User: The target is the TetR family transcriptional regulator C-terminal domain-containing protein from Laribacter hongkongensis.

Target sequence: MQALVDNIRQGVQENLAPDHSALQLEMLAEAARNPKVAELLRDADTAARQRLHDLLVSPRTSLTPEQASDLHGALDTLCTLFNGLLIRAVLHPQLDREALVRSIQRAVLGILAPLEGLFQPA

Starting minibinder: SVIRKLLKLFKEYVENLENPYVRRQLETFLDKVDNNKDEEEVEELLITLIKIGIRAKLSYEEVKEYFEKKVEDDKELKEEFIKILDKIEKEE

This is the structural model for those sequences.
């Protein structure tokens, strides 16, 4: 859990960086009309999601279909929050980053709380 | 292949960028393009990534000058670079 909390801060800082958000938004716009670029982004997103999954869940953990579905929904929600930062960076480059980090950390913990029984310690 | 040599040159340009966020993002995508076995797709994706980079943050003139220096003594590379540059410029 602490490793996830530390990754949240880095993820917020990265997605709020103006040059990162500008490039990522250009990639997303191209992906909307270019299936080959969409595949590049999808592959990167799938790899990032898998890394988050592996950070939280031991490879030994056997998930029921319902548990797997709930975890996937939680992970997609987390990705949705971080993707929204790209838009916040463009609209509000002066936003209070520390307040946002604290709020996202609370949101992440709340989203993951029902699933805590699945997570590997530390 | 000639297109893979140009891909390698762009990867080298990106590796030397000072901006760590732009560098890391482009490196990730260029590595995926490098693993693509379809040479026509490699060319299309290389051109597209260069265009996207310029729209976002890269300097067209700096990228052009980097390639011009690197290809000046290789006729085949120079000819392919000129074709790619023309495709990049057509989308203003």
């Amino acid at each position: 859990m602490q490793a996830l909390v530390d990754n949240i801060r880095q993820g917020v800082q990265e997605n709020l960086a103006p040059d990162h958000s500008a490039l990522q938004l250009e990639m997303l716009a191209e992906a909307a009309r270019n299936p080959k670029v969409a595949e590049l982004l999808r592959d990167a997103d799938t790899a990032a999601r898998q890394r988050l999954h592996d950070l939280l869940v031991s490879p030994r953990t056997s998930l029921t279909p319902e548990q797997a579905s709930d975890l996937h929904g939680a992970l997609d929600t987390l990705c949705t929050l971080f993707n929204g930062l790209l838009i916040r960076a463009v609209l509000h480059p002066q936003l209070d980053r520390e307040a946002l980090v604290r709020s996202i950390q609370r949101a992440v913990l709340g989203i993951l709380a029902p699933l805590e029984g699945l997570f590997q310690p530390a | 292949s000639v297109i893979r040599k140009l891909l390698k040159l762009f990867k080298e340009y990106v590796e030397n960028l000072e901006n760590p966020y732009v560098r890391r993002q482009l490196e990730t995508f260029l590595d995926k393009v490098d693993n693509n076995k379809d040479e026509e797709e490699v060319e299309e994706l290389l051109i597209t990534l260069i265009k996207i980079g310029i729209r976002a943050k890269l300097s067209y003139e700096e990228v052009k000058e980097y390639f011009e220096k690197k290809v000046e003594d290789d006729k085949e590379l120079k000819e392919e670079f000129i074709k790619i540059l023309d495709k990049i410029e057509k989308e203003e």

All structures and binding effects here come from computation, not measurement.

What happens with Ile52→Leu and Ala56→Asn in the binder? Ile52 packs against the target's Glu26, Met27 and Glu30, and Ala56 against its Ala22 and Leu23.

Model: This variant is predicted to bind worse. Leu52 keeps the same partners, but Asn56 loses target Ala22. A larger, polar residue may suit that nonpolar spot poorly, though either mutation could be responsible.

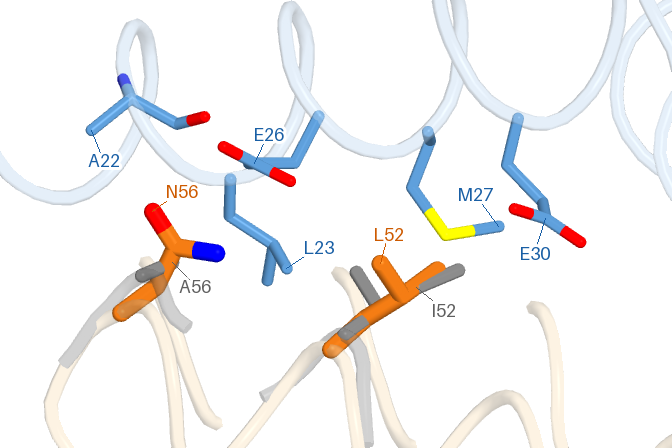
Ile52→Leu and Ala56→Asn near target Ala22, Leu23, Glu26, Met27 and Glu30, with old side chains gray, new ones orange and target residues blue. Here and below, any dashes link polar atoms that lie close in one sampled model; the discussion ignores those that don't recur across predictions.

User: From the start again, how about Asn19→Phe, Phe29→Thr, Glu41→Gln and Lys57→Leu? Asn19 and Lys57 contact target Asp19, Phe29 touches target Met27, Leu40 and Leu41, and Glu41 meets target Lys36.

Model: The modelled interface deteriorates sharply, leaving no reliable pose. Lost nonpolar packing at 29 and lost polar bonds to target Asp19 are both plausible causes.

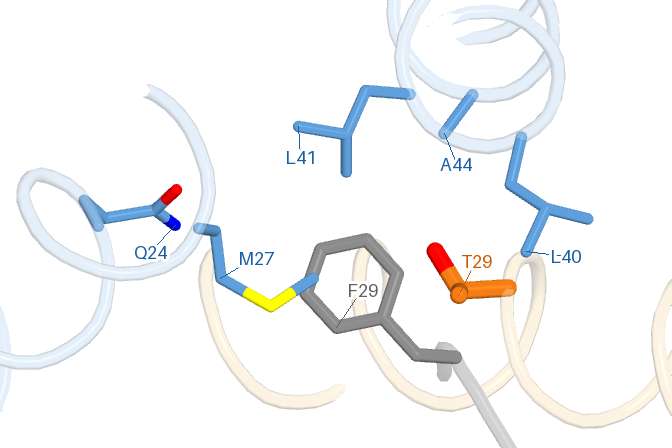
Phe29→Thr near target Met27, Leu40 and Leu41.

User: And Leu49→Pro with Ala56→Met? Leu49 rests on target Met27, and Ala56 on target Ala22 and Leu23.

Model: The predicted effect is strongly negative, with no dependable placement of the binder. Proline probably disrupts the binder's third helix, and methionine may add crowding.

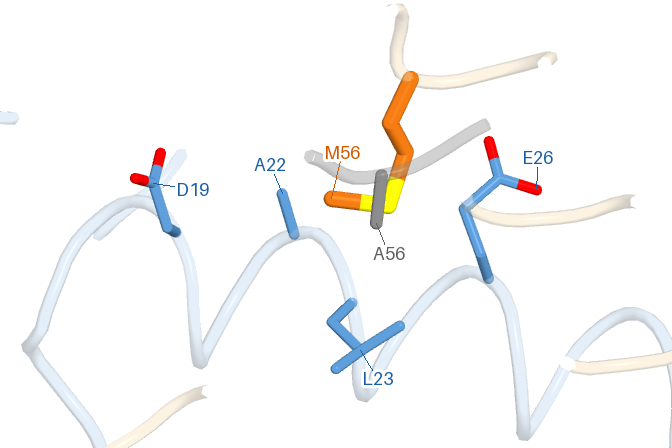
Ala56→Met near target Ala22 and Leu23.

User: What about Tyr21→Asp, Glu41→Asp, Ile52→Phe and Ala56→Pro? Tyr21 lies against target Glu14, Ala17 and His20, while the others touch target Lys36 and the stretch from Ala22 to Glu30.

Model: These are expected to hurt badly, and no convincing complex emerges. Suspects include another helical proline and an aspartate that could repel target Glu14.

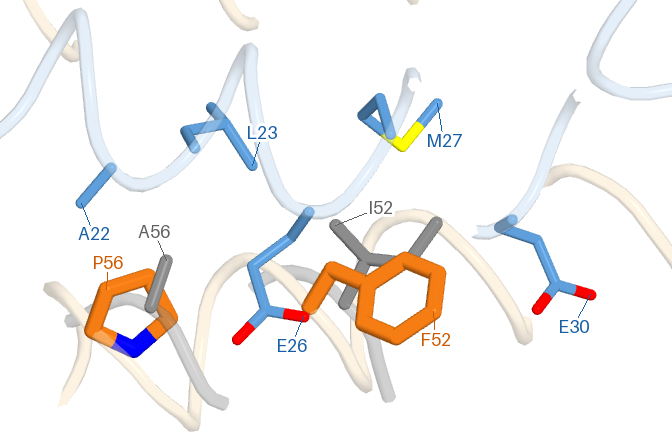
Ile52→Phe and Ala56→Pro near target Ala22, Leu23, Glu26, Met27 and Glu30.

User: What does Leu45→Gln do alone? This third-helix leucine packs against target Lys36.

Model: The variant is predicted to bind far worse, with no trustworthy pose. Position 45 apparently needs a hydrophobic side chain, perhaps to cover lysine's hydrocarbon stem or support the binder's fold.

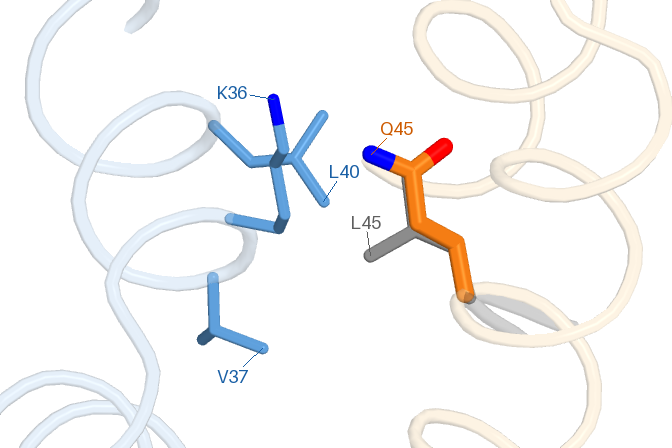
Leu45→Gln near target Lys36, Val37 and Leu40.

User: How do Phe29→Leu and Lys32→Ile fare? Both are on the second helix, Phe29 touching target Met27, Leu40 and Leu41, and Lys32 touching target Leu40 and Asp43.

Model: The modelled interface improves, making this the best design so far. Both positions keep their partners, and Ile32 adds target Ala44. Binder Leu45 also reaches target Val37, and binder Leu49 reaches target Leu40. The pair probably fits this hydrophobic patch more snugly.

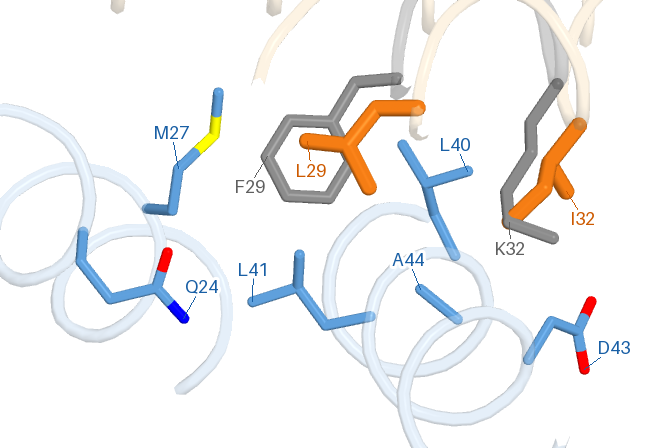
Phe29→Leu and Lys32→Ile near target Met27, Leu40, Leu41, Asp43 and Ala44.

User: Building on that, what of Ile52→Arg and Ala56→Asp? Ile52 still touches target Glu26, Met27 and Glu30, and Ala56 now only target Leu23.

Model: Together they are expected to hurt considerably. Arg52 forms salt bridges with both glutamates but sits near the target's positive Arg33, while Asp56 puts charge against its Leu23. Those costs may outweigh the bridges.

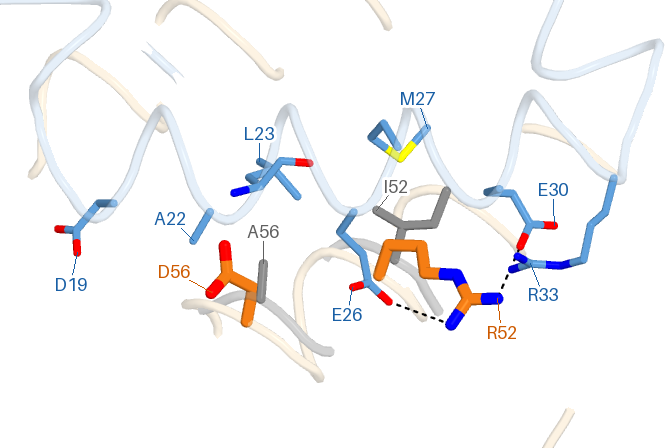
Ile52→Arg and Ala56→Asp near target Leu23, Glu26, Glu30 and Arg33.

User: And Ile32→Tyr with Val33→Leu? Both old residues touch target Leu40, and Ile32 also meets its Asp43 and Ala44.

Model: The predicted effect is negative. Tyr32 hydrogen-bonds to target Asp43 but loses Ala44, and Leu33 only grazes target Leu40. The larger side chains seem to fit less closely.

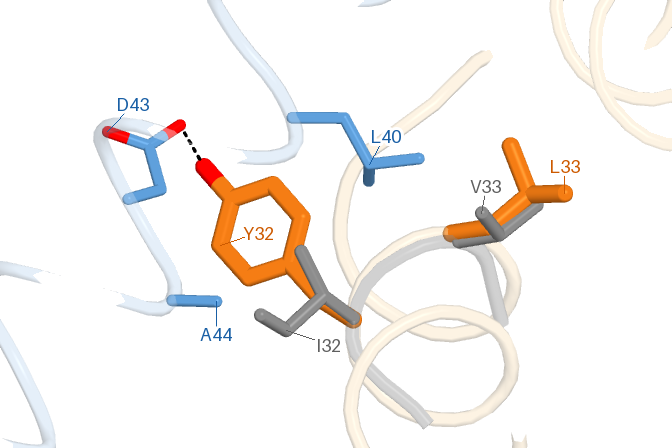
Ile32→Tyr and Val33→Leu near target Leu40, Asp43 and Ala44.

User: What about Leu29→His and Ile52→Met? Leu29 contacts target Met27, Leu40 and Leu41, and Ile52 target Glu26, Met27 and Glu30.

Model: This pair is predicted to bind worse than the best design so far. His29 loses target Leu41, and Met52 loses target Glu30. A polar ring in a hydrophobic patch is one likely cost.

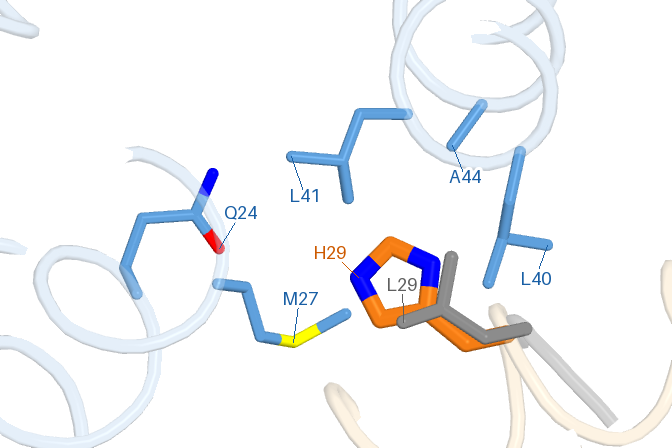
Leu29→His near target Met27, Leu40 and Leu41.

User: Thr28 has no steady contact with the target. What does Thr28→Glu do?

Model: The predicted effect is neutral, and the mutation is not kept. Glu28 touches target Ala44 and forms a salt bridge with target Arg51, which may gain little over contact with water.

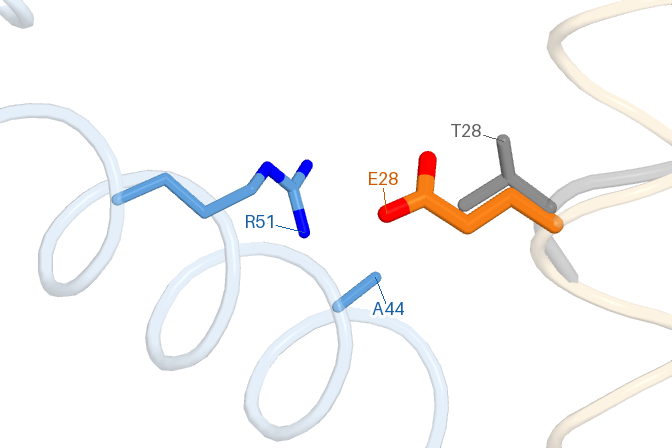
Thr28→Glu near target Ala44 and Arg51.

User: How about Leu26→Ala, Glu41→Leu, Glu44→Met and Thr48→Ile? Leu26 touches target Leu23, Glu41 pairs with target Lys36, Glu44 brushes target Asn34 and Lys36, and Thr48 meets target Glu30.

Model: The modelled interface deteriorates severely, and the binder's position becomes uncertain. Shrinking Leu26 or removing the acids beside target Lys36 could each contribute.

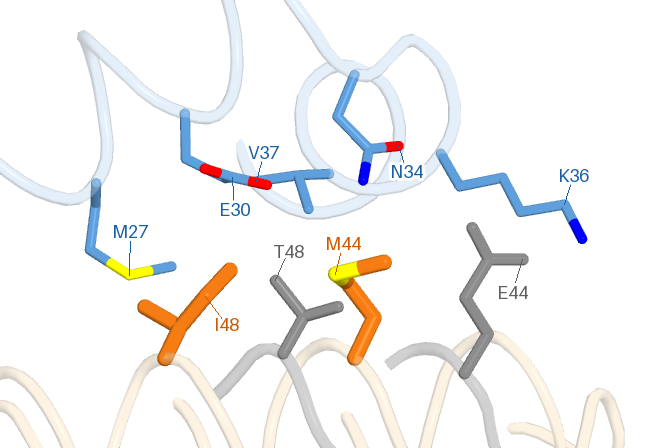
Thr48→Ile and Glu44→Met near target Glu30, Asn34 and Lys36.

User: And Leu26→Asn, Ile32→Leu, Leu49→Gly and Ala56→Met? Leu26 and Ala56 touch target Leu23, Ile32 target Leu40, Asp43 and Ala44, and Leu49 target Met27 and Leu40.

Model: The variant is predicted to bind much worse, without a credible pose. Positions 26 and 49 lose hydrophobic bulk, and glycine may loosen the helix.

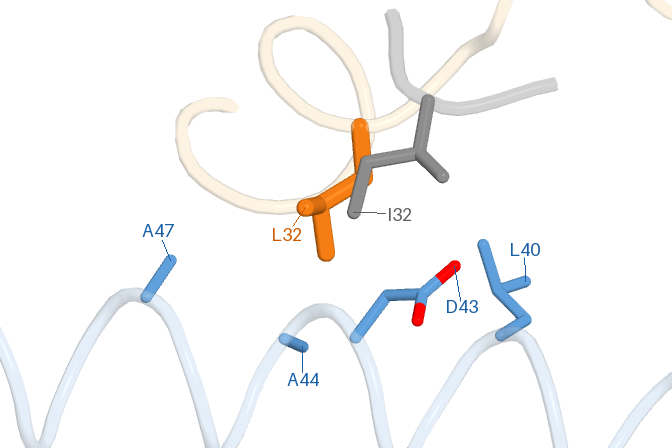
Ile32→Leu near target Leu40, Asp43 and Ala44.

User: What does Gln25→Tyr do? Gln25, on the second helix, hydrogen-bonds to target His20 and packs against it and Leu23.

Model: It is expected to help, and this becomes the best design so far. Tyr25 gives up the hydrogen bonding but spans target His20, Leu23, Gln24 and Met27. Broad ring packing appears to be worth more here, even though binder Leu29 loses target Met27.

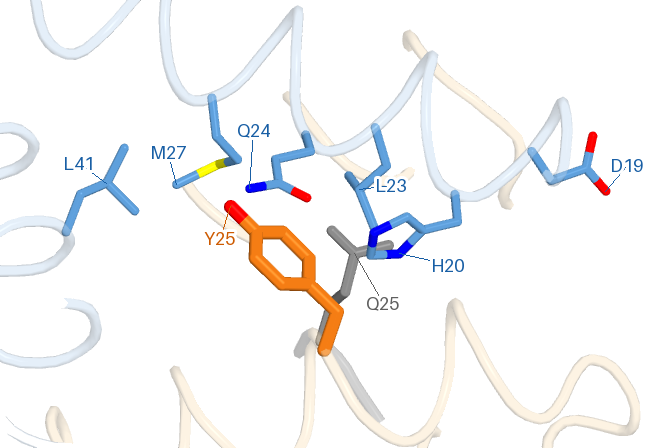
Gln25→Tyr near target His20, Leu23, Gln24 and Met27.

User: With that in place, what about Leu49→Ala? Leu49 touches target Met27 and Leu40.

Model: The predicted effect is large and negative. Ala49 loses target Met27 and scarcely reaches Leu40, while binder Tyr25 and Leu26 lose target His20 and Leu23, respectively. Leucine's bulk probably seats the whole interface, consistent with the proline and glycine variants.

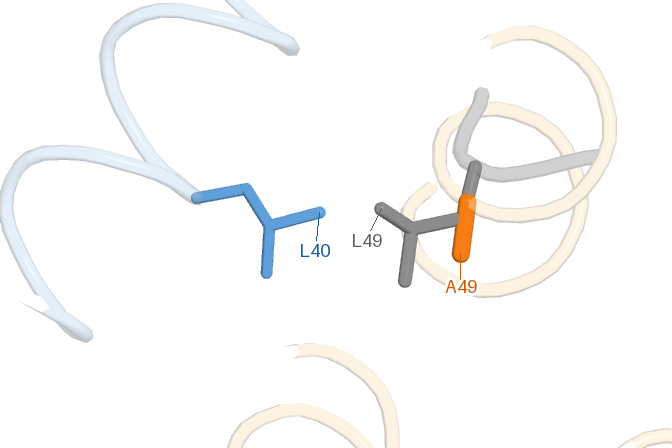
Leu49→Ala near target Leu40, with the old binder laid onto the new pose.

User: And Lys8→Gln, Lys57→Ala, Leu77→Ser and Glu80→Ile? Only Lys57, in a loop, steadily contacts the target, forming a salt bridge with its Asp19.

Model: The modelled interface improves, giving a new best design so far. Ala57 touches target Asp19 without the bridge, binder Ala56 regains target Ala22, and binder Arg55 no longer sits near target Arg33. The other mutated positions still make no steady contact, so the contacts don't clearly explain the gain.

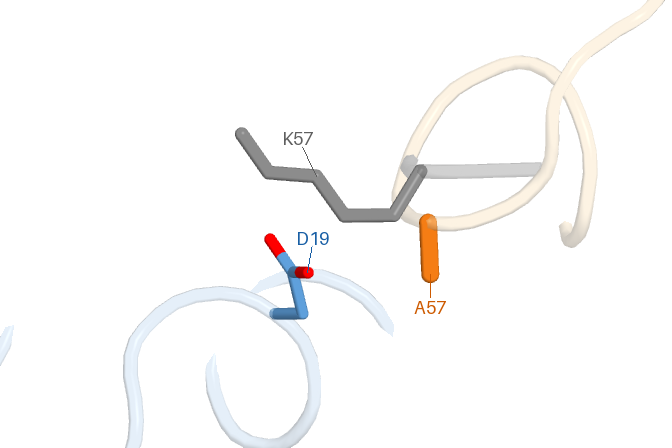
Lys57→Ala near target Asp19.

User: From there, how about Tyr21→His, Arg24→Gln, Ile32→Val and Ala56→Leu? On the target, Tyr21 hydrogen-bonds to Gln10 and touches Glu14, Ala17 and His20, and Arg24 pairs with Glu14. Ile32 meets target Leu40, Asp43 and Ala44, and Ala56 target Ala22 and Leu23.

Model: These are expected to hurt greatly. The bond to target Gln10 and the bridge to Glu14 disappear, Val32 loses target Asp43, and Leu56 trades target Ala22 for Glu26. The losses probably add up.

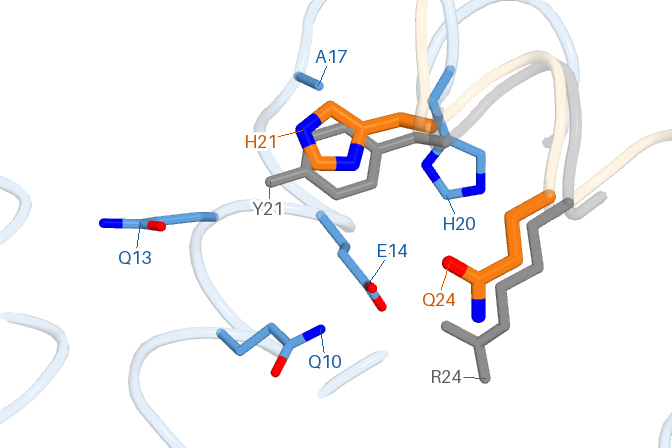
Tyr21→His and Arg24→Gln near target Gln10, Glu14, Ala17 and His20.

User: Which design is best overall, and what does this target want?

Model: The best carries Lys8→Gln, Gln25→Tyr, Phe29→Leu, Lys32→Ile, Lys57→Ala, Leu77→Ser and Glu80→Ile, and is predicted to bind far better than the start.

Final sequence: SVIRKLLQLFKEYVENLENPYVRRYLETLLDIVDNNKDEEEVEELLITLIKIGIRAALSYEEVKEYFEKKVEDDKESKEIFIKILDKIEKEE

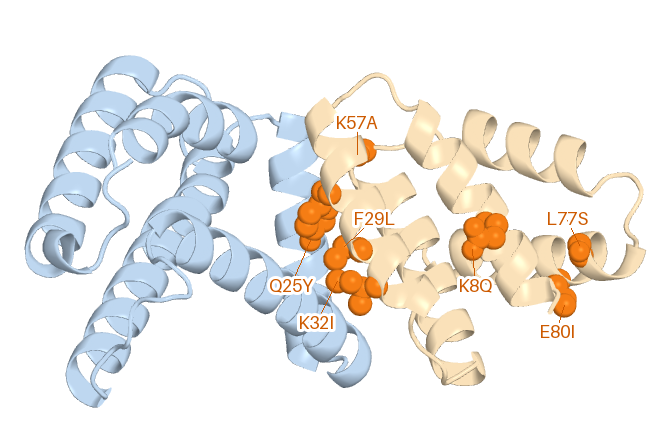
The final complex, with the target pale blue, the binder pale orange and side chains that differ from the start as orange spheres.

The predictions favor hydrophobic packing from the binder's second and third helices onto target Leu23, Met27, Val37, Leu40 and Leu41. Single mutations give the clearest support, for tyrosine at binder position 25 and leucines at 45 and 49. Combined mutations suggest leucine at 26 and 29, isoleucine at 32 and 52, valine at 33 and a small alanine at 56.

Around that core, the favored design keeps Tyr21 by target Gln10 and His20, and pairs binder Arg24, Glu44 and Arg55 with target Glu14, Lys36 and Glu26, respectively, though none is tested alone. The predictions argue against shrinking the core leucines, putting polar groups against the hydrophobic patch, placing proline or glycine in the third helix, and trading close packing for extra salt bridges.